Target, a DUF493 domain-containing protein from Pseudomonadota: MVGPPSPLSFPTDYPVKVVGRPEDGFRARVHSIVLRHAPALDAERVTERPSANGKYVSISYVLVAESRAQIEALIAELQACDGVMMLL

Starting nanobody, numbered sequentially along its chain: EVQLVESGGGLVQAGGFLRLSCELRGSTFGLYNFAWFRQAPGKEREFVAGMDRNGEAIEFVKGRFTISRDNAKSTVYLQMSSLKPEDTAIYFCARNVGRVLTVIPLSLTYWGRGTQVTVSS

Predicted complex (target, then binder):
Amino acid sequence: MVGPPSPLSFPTDYPVKVVGRPEDGFRARVHSIVLRHAPALDAERVTERPSANGKYVSISYVLVAESRAQIEALIAELQACDGVMMLL
Amino acid sequence: EVQLVESGGGLVQAGGFLRLSCELRGSTFGLYNFAWFRQAPGKEREFVAGMDRNGEAIEFVKGRFTISRDNAKSTVYLQMSSLKPEDTAIYFCARNVGRVLTVIPLSLTYWGRGTQVTVSS
Repeated sequence: MVGPPSPLSFPTDYPVKVVGRPEDGFRARVHSIVLRHAPALDAERVTERPSANGKYVSISYVLVAESRAQIEALIAELQACDGVMMLL
Repeated sequence: EVQLVESGGGLVQAGGFLRLSCELRGSTFGLYNFAWFRQAPGKEREFVAGMDRNGEAIEFVKGRFTISRDNAKSTVYLQMSSLKPEDTAIYFCARNVGRVLTVIPLSLTYWGRGTQVTVSS
């Protein structure tokens, strides 16, 4: 059996980090996907950090999640997004 | 049943080193992405390093922690050097399937039981 250790109560702040190579429009592709699923995202709640060797970027979003279905759809689209290597 | 078994933790003085091991049992090692997380008392679990099933490594503890894998031993390692008291935590190994290493609250994630690392000043 696998699943989250506790149920989420919506709406909730939901942090997600997207890690990938900052090449070929990566940032724009990730931002577009996140905004489609969370159009009220506050730009002040988006940050970036380079990886230890500088080859990768981690883009951190703190979005307001309205439902489990919304977040599952976001994760699925990010998993299919070219250049995404990790979702944390 | 598929299991992750962490080992290699212990008490070490600041400036020291440890190598943590995470052995996969009961499944085909090459199918999985792996990650190391740590959790200090009263804090959330924190991503340390990850390696996808193709061997691509991503590390966020600059110059001090290195992730590696040994397919013959079905084991993922975390080599820790220049240890500091703030590195004190329980270290967990996690794994998942798929192209993208996904370790978030709503994702399917399998965790080991963890291994304690304590760094004295």

The site centres on the target's M85–L88 strand, with which the binder's CDR3 pairs through backbone hydrogen bonds. On one side lie target Y14, V16 and the helix bearing I75 and Q79. On the other, CDR2 and the framework meet target V19, R21 and the stretch from R49 to S58. All structures and changes in binding described here come from computation, not experiment.

## Design 1

G50→F + R99→V + L106→I is predicted to be severely damaging. No reliable pose emerges, so the new contacts are unknown. In the starting binder, G50 grazes target M86, R99 hydrogen-bonds to the backbone of target Q79, C81 and V84, and L106 rests against target L8, Y14, R68 and I71. Valine cannot replace arginine's bonds, and phenylalanine may crowd position 50.

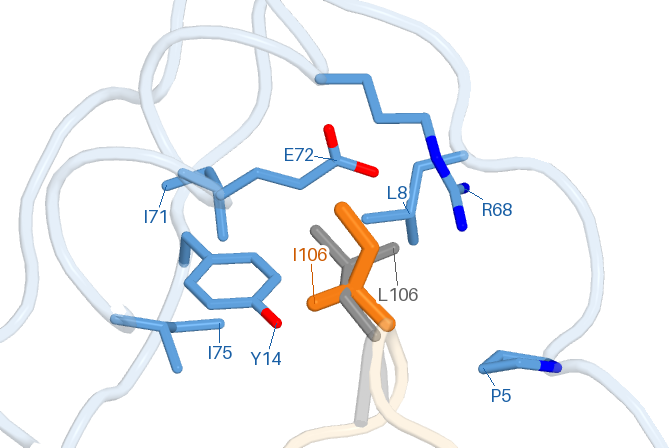
L106→I near target Y14, R68 and I71, with the old side chain gray, the new one orange and target residues blue. Throughout, dashed lines are the polar contacts of just the one model drawn; some don't hold up in repeat predictions, and the text doesn't count them.

## Design 2

L101→F + T102→F + P105→I underperforms in silico, and its placement is also uncertain. Originally, binder L101 pairs with the backbone of target M85 and L87, T102 hydrogen-bonds to target Q79, and P105 touches target Y14. Adjacent aromatic rings may be too bulky for this CDR3 strand.

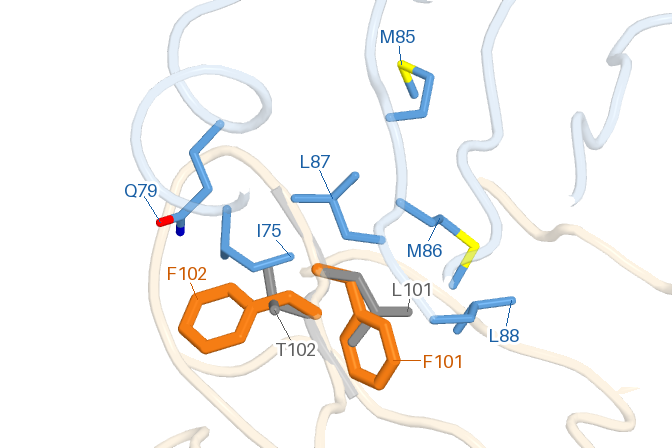
L101→F + T102→F near target Q79 and M85–L88.

## Design 3

N96→S + I104→L is predicted to be advantageous and becomes the working design. Binder position 96 makes no lasting contact with either residue. At 104, isoleucine reaches target I75 and L88, while leucine adds Y14, V16 and L87. Binder P105 gains a backbone hydrogen bond to target Y14, which L106 stops touching. Leucine branches farther from the backbone and plausibly fills this hydrophobic patch better.

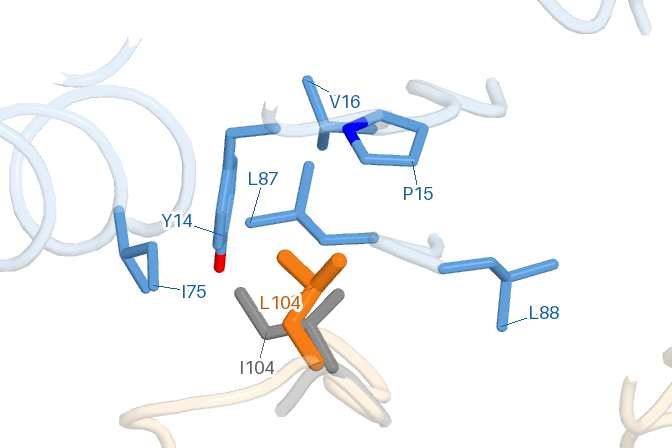
I104→L among target Y14, V16, I75, L87 and L88.

## Design 4

For D52→N + L106→I, the predicted effect is neutral, and neither swap is kept. Binder position 52 stays off the target. I106 adds contact with target Y14 and E72, plus backbone hydrogen bonds to Y14 and R68. However, binder E56 loses its bonds to target K55 and Y56, and L104 leaves target Y14, so gains and losses may cancel.

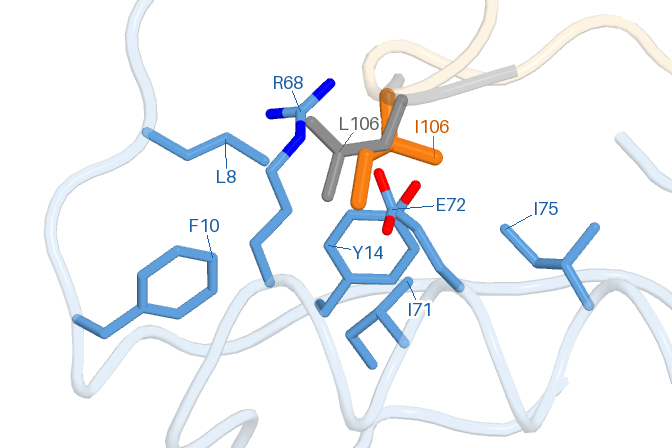
L106→I beside target Y14, R68, I71 and E72.

## Design 5

I58→L + E59→Q + V100→A has a negative predicted effect. The swaps at binder 58 and 59 preserve their contacts. CDR3's V100 spans target Q79 and V84–L87, whereas alanine reaches only V84, a likely cost. Binder D52 also takes over E56's bonds to target R21 and Y56.

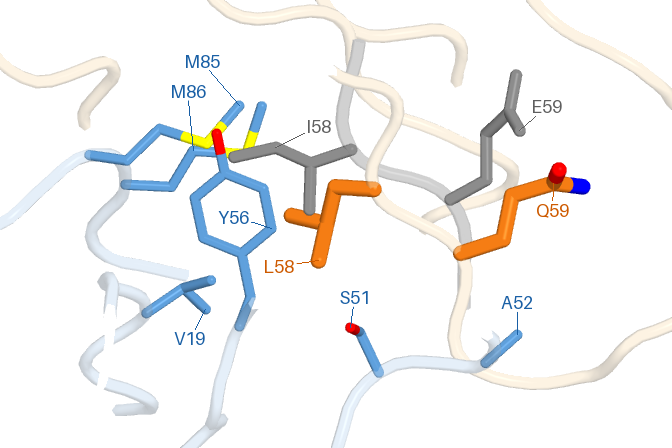
I58→L + E59→Q near target V19, A52, Y56 and M86.

## Design 6

G30→S + D52→S + N54→E outperforms the working design in silico and replaces it. Binder positions 30 and 54, in CDR1 and CDR2, have no stable target contact before or after. S52 merely brushes target M85, and L104 loses touch with target Y14. These contacts do not explain the gain.

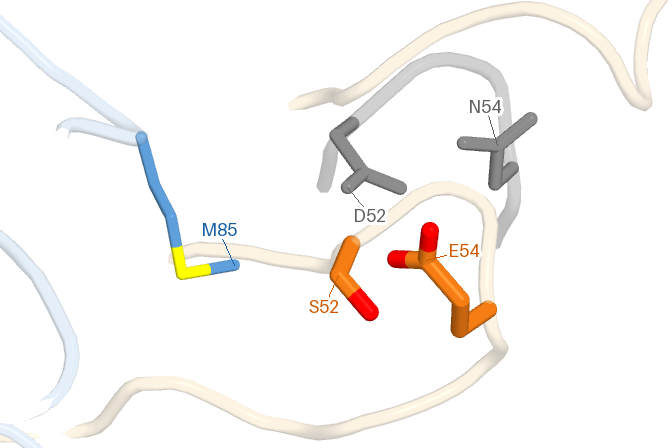
D52→S + N54→E with target M85.

## Design 7

F34→G + I58→V + V100→H is predicted to be damaging. Binder H100 hydrogen-bonds to the backbone of target Q79 and V84 but gives up valine's contact with M86 and L87. V58 trades target M85 for V19, and binder E59 and F60 lose contacts along target P50–A52. Position 34 stays clear of the target, though removing its ring could unsettle the nanobody's fold.

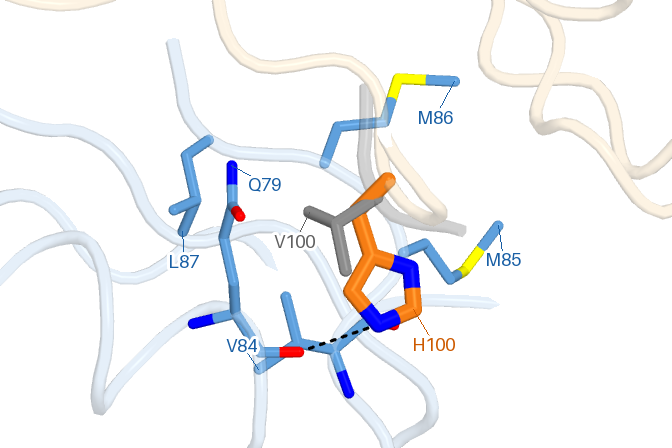
V100→H beside target Q79 and V84–L87.

## Design 8

E56→M + E59→S + P105→V underperforms in silico. In CDR2, methionine exchanges glutamate's salt bridge to target R21 and hydrogen bond to Y56 for contact with M85. Binder S59 retains the backbone bond to target A52. V105 leaves target Y14 for L8, and binder L104 loses target V16. The missing polar bonds probably contribute.

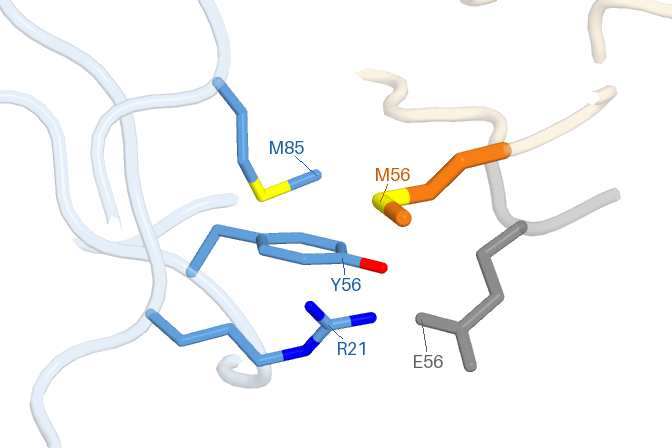
E56→M near target R21, Y56 and M85.

## Design 9

The predicted effect of M51→I + V100→T is negative. Neither residue at binder 51 engages the target. T100 keeps target Q79 and M86 but loses V84, M85 and L87. Threonine is shaped like valine, which suggests that its hydroxyl is a poor substitute for a methyl on this largely nonpolar surface.

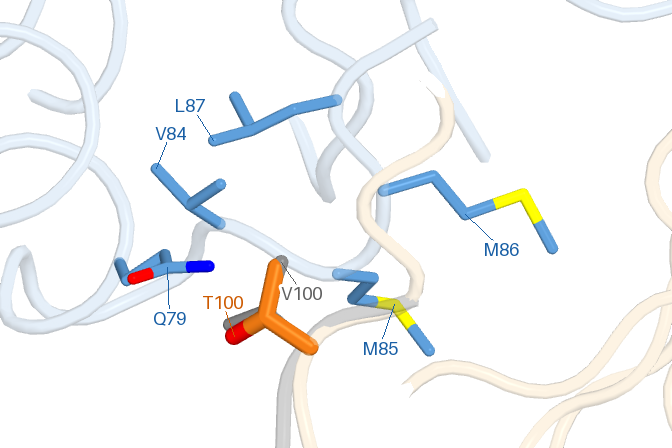
V100→T against target Q79 and V84–L87.

## Design 10

I58→L + L104→I is predicted to be damaging. Binder L58 meets target Y56, M85 and M86 just as isoleucine does. I104 holds target I75 and L88 but withdraws from V16 and L87, making it the likelier cause.

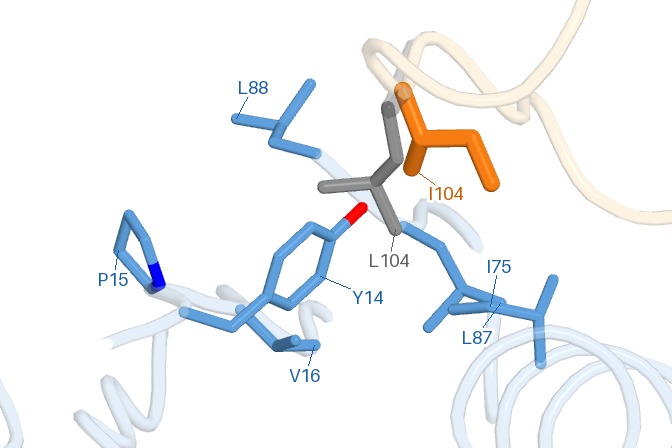
L104→I near target V16, I75, L87 and L88.

## Design 11

S52→D + L104→I underperforms the working design in silico. Both swaps restore starting residues. Binder position 52 loses its faint contact with target M85, and I104 again falls short of target V16 and L87, consistent with a preference for leucine.

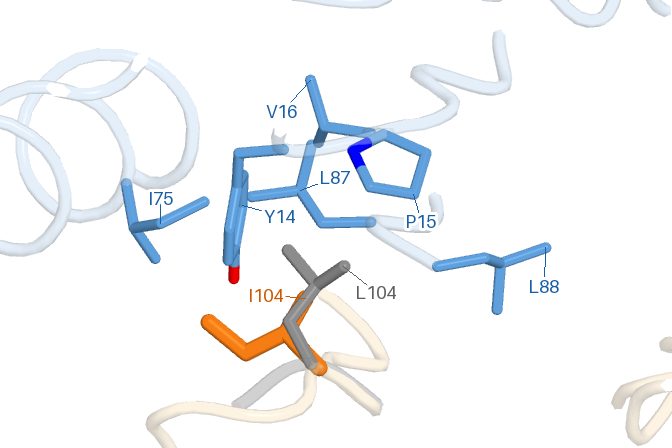
L104→I with target Y14, V16, I75 and L87.

## Design 12

V103→A + L104→I has a negative predicted effect. Binder A103 preserves the backbone bond to target L87 but no longer touches L88. I104 reaches target L87 here, yet still misses V16, and binder T102 loses target L87. Thinner hydrophobic contact is a plausible explanation.

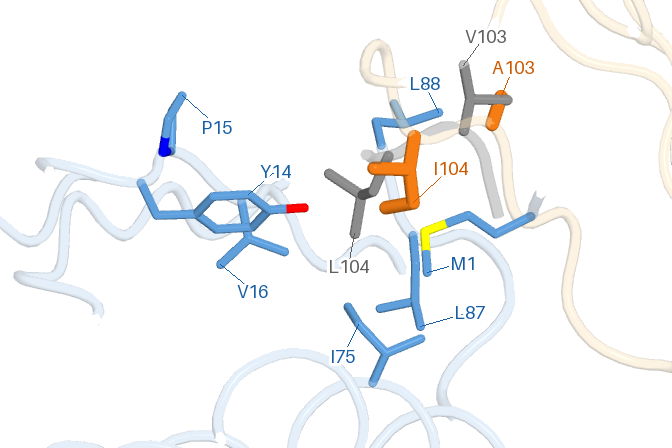
V103→A + L104→I beside target V16, I75, L87 and L88.

## Design 13

T102→S + V103→S is predicted to be tolerated, but is not adopted. Binder S102 drops the hydrogen bond to target Q79, and S103 loses target L88 while keeping its backbone bond to L87. Binder L104 and S107 pick up target Y14 and I75, respectively. Backbone pairing may matter more here than the side chains do.

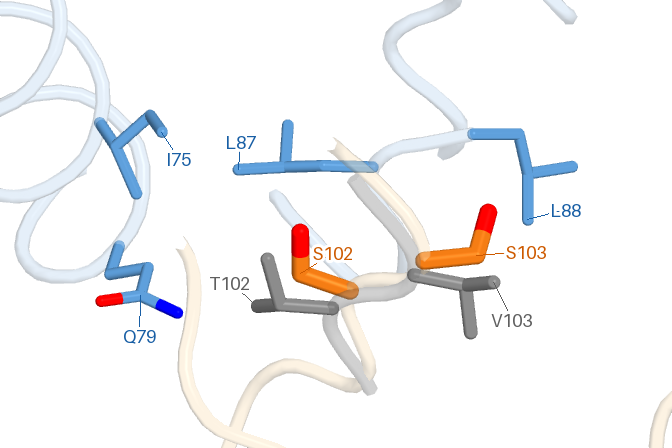
T102→S + V103→S near target Q79, L87 and L88.

## Design 14

P105→G + T109→V is predicted to be advantageous, and both CDR3 swaps enter the working design. G105 keeps the backbone hydrogen bond to target Y14 without proline's ring contact, and position 109 stays off the target. Binder L101 loses target M86, and L106 loses target L8 and R68. Glycine might let the loop relax, but the contacts offer no explanation.

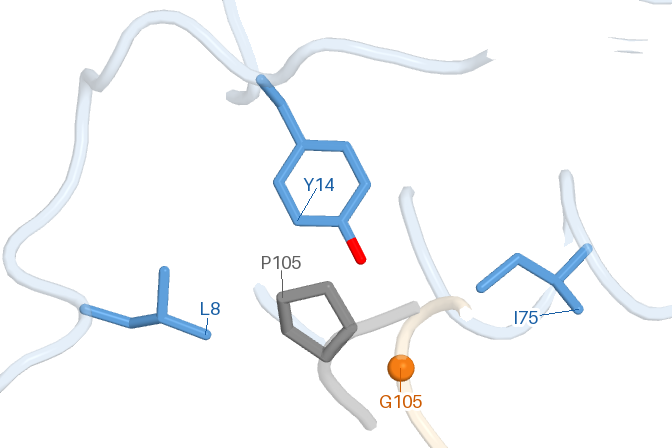
P105→G near target L8, Y14 and I75.

## Design 15

E59→S + V100→T underperforms heavily in silico. Binder S59 maintains the backbone bond to target A52. T100 loses nonpolar contact with target V84 and M85 and hydrogen-bonds to the backbone of Q79 and V84, while binder R99 loses its bonds to those same residues. The hydroxyl may be competing with arginine.

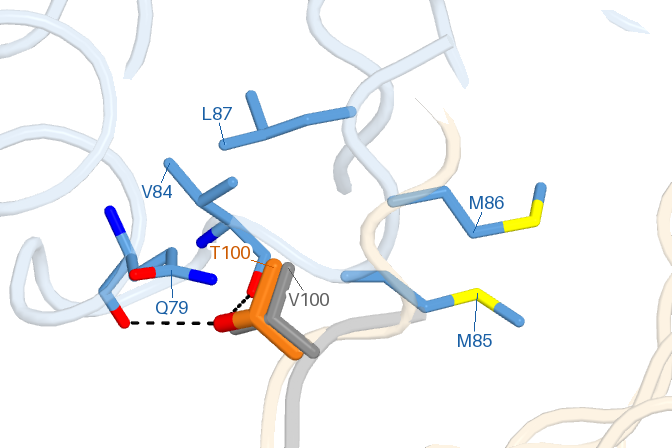
V100→T beside target Q79, V84 and M85.

## Design 16

L31→G + V97→P is predicted to be tolerated, and the working design stands. These CDR1 and CDR3 positions make no persistent target contact in either form. Elsewhere, small changes may offset one another: binder I58 gains target V19 and L101 regains M86, while E56 loses its salt bridge to target K55.

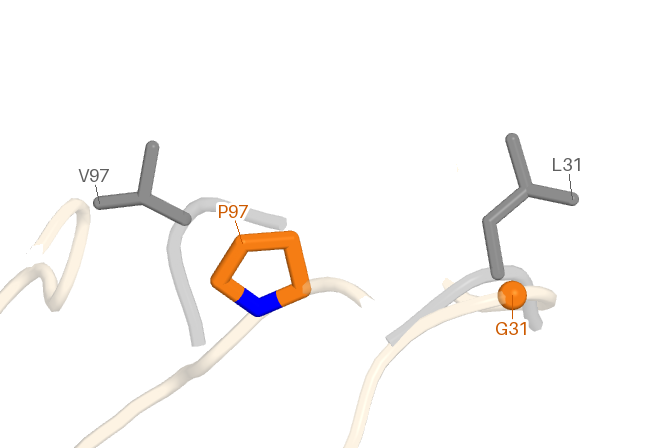
L31→G + V97→P, with the old binder laid onto the new pose and no target residue close enough to draw.

## Design 17

For R99→M + L101→F, the predicted effect is strongly negative. The pose shifts. Binder M99 lies against target Q79, V84 and M85 and pairs with the backbone of L87, but arginine's hydrogen bonds are gone. F101 touches target M86 and L88 yet loses its backbone bond to M85, and V100 leaves target V84 and M85. CDR3 appears to slip along the strand, though either swap could be responsible.

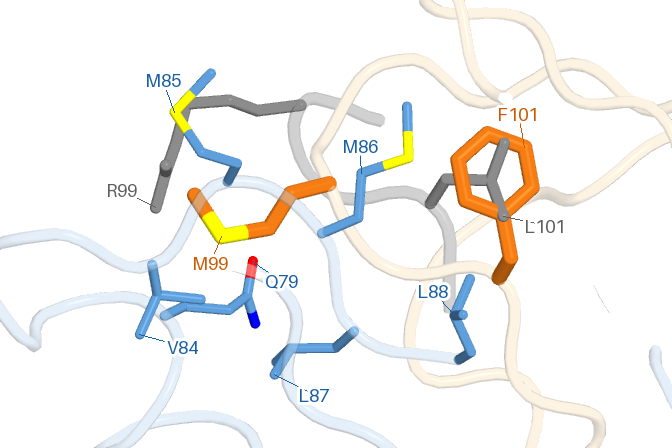
R99→M + L101→F near target Q79 and V84–L88, with the old binder laid onto the new pose.

## Design 18

L31→G + E56→G + V97→P is predicted to be damaging. The swaps at 31 and 97, still off the target, are neutral together in design 16, which singles out E56→G. Glycine removes the salt bridges to target R21 and K55 and all contact with Y56, suggesting that the glutamate anchors CDR2.

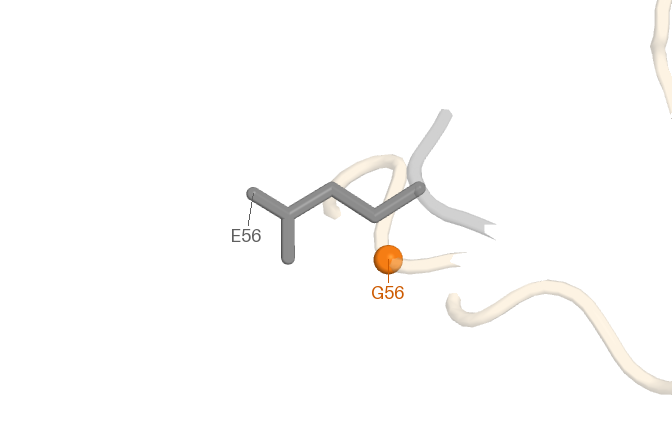
E56→G, with the old binder laid onto the new pose and no target residue close enough to draw.

## What the target asks for

Design 14 is the best overall. It carries G30→S + D52→S + N54→E + N96→S + I104→L + P105→G + T109→V and far outperforms the start in silico, with a confidently modelled interface.

Its sequence: EVQLVESGGGLVQAGGFLRLSCELRGSTFSLYNFAWFRQAPGKEREFVAGMSREGEAIEFVKGRFTISRDNAKSTVYLQMSSLKPEDTAIYFCARSVGRVLTVLGLSLVYWGRGTQVTVSS

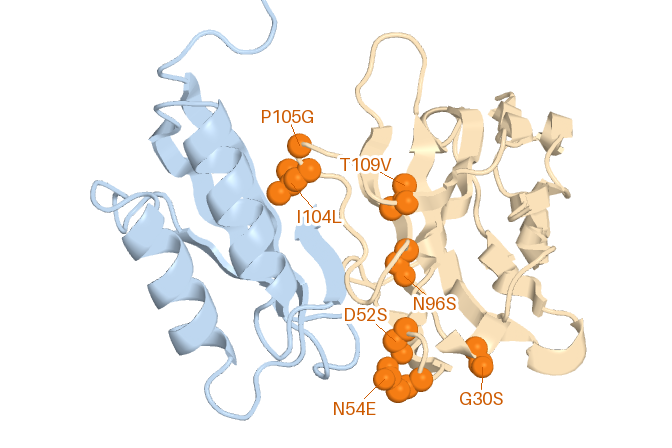
The final complex, with the target pale blue, the binder pale orange and side chains that differ from the start as orange spheres.

The predictions favor a CDR3 whose backbone pairs with target M85 and L87 through positions 101 and 103. Around that pairing, they favor arginine at 99 for the backbone of target Q79, C81 and V84, nonpolar valine at 100, and leucine at 104 for the patch formed by target V16, I75, L87 and L88. Serines are tolerated at binder 102 and 103, and glycine at 105 still bonds to target Y14.

In CDR2, they favor glutamate at 56, facing target R21, K55 and Y56, while binder 59 bonds to target A52 through its backbone. Framework F37, F47 and F60, never varied, complete the modelled interface.

The designs that fare worse argue against replacing binder R99 or E56, a smaller or polar residue at 100, phenylalanine at 101 and isoleucine at 104. Only E56→G is isolated by a matched comparison, so the other preferences are inferred from combined swaps.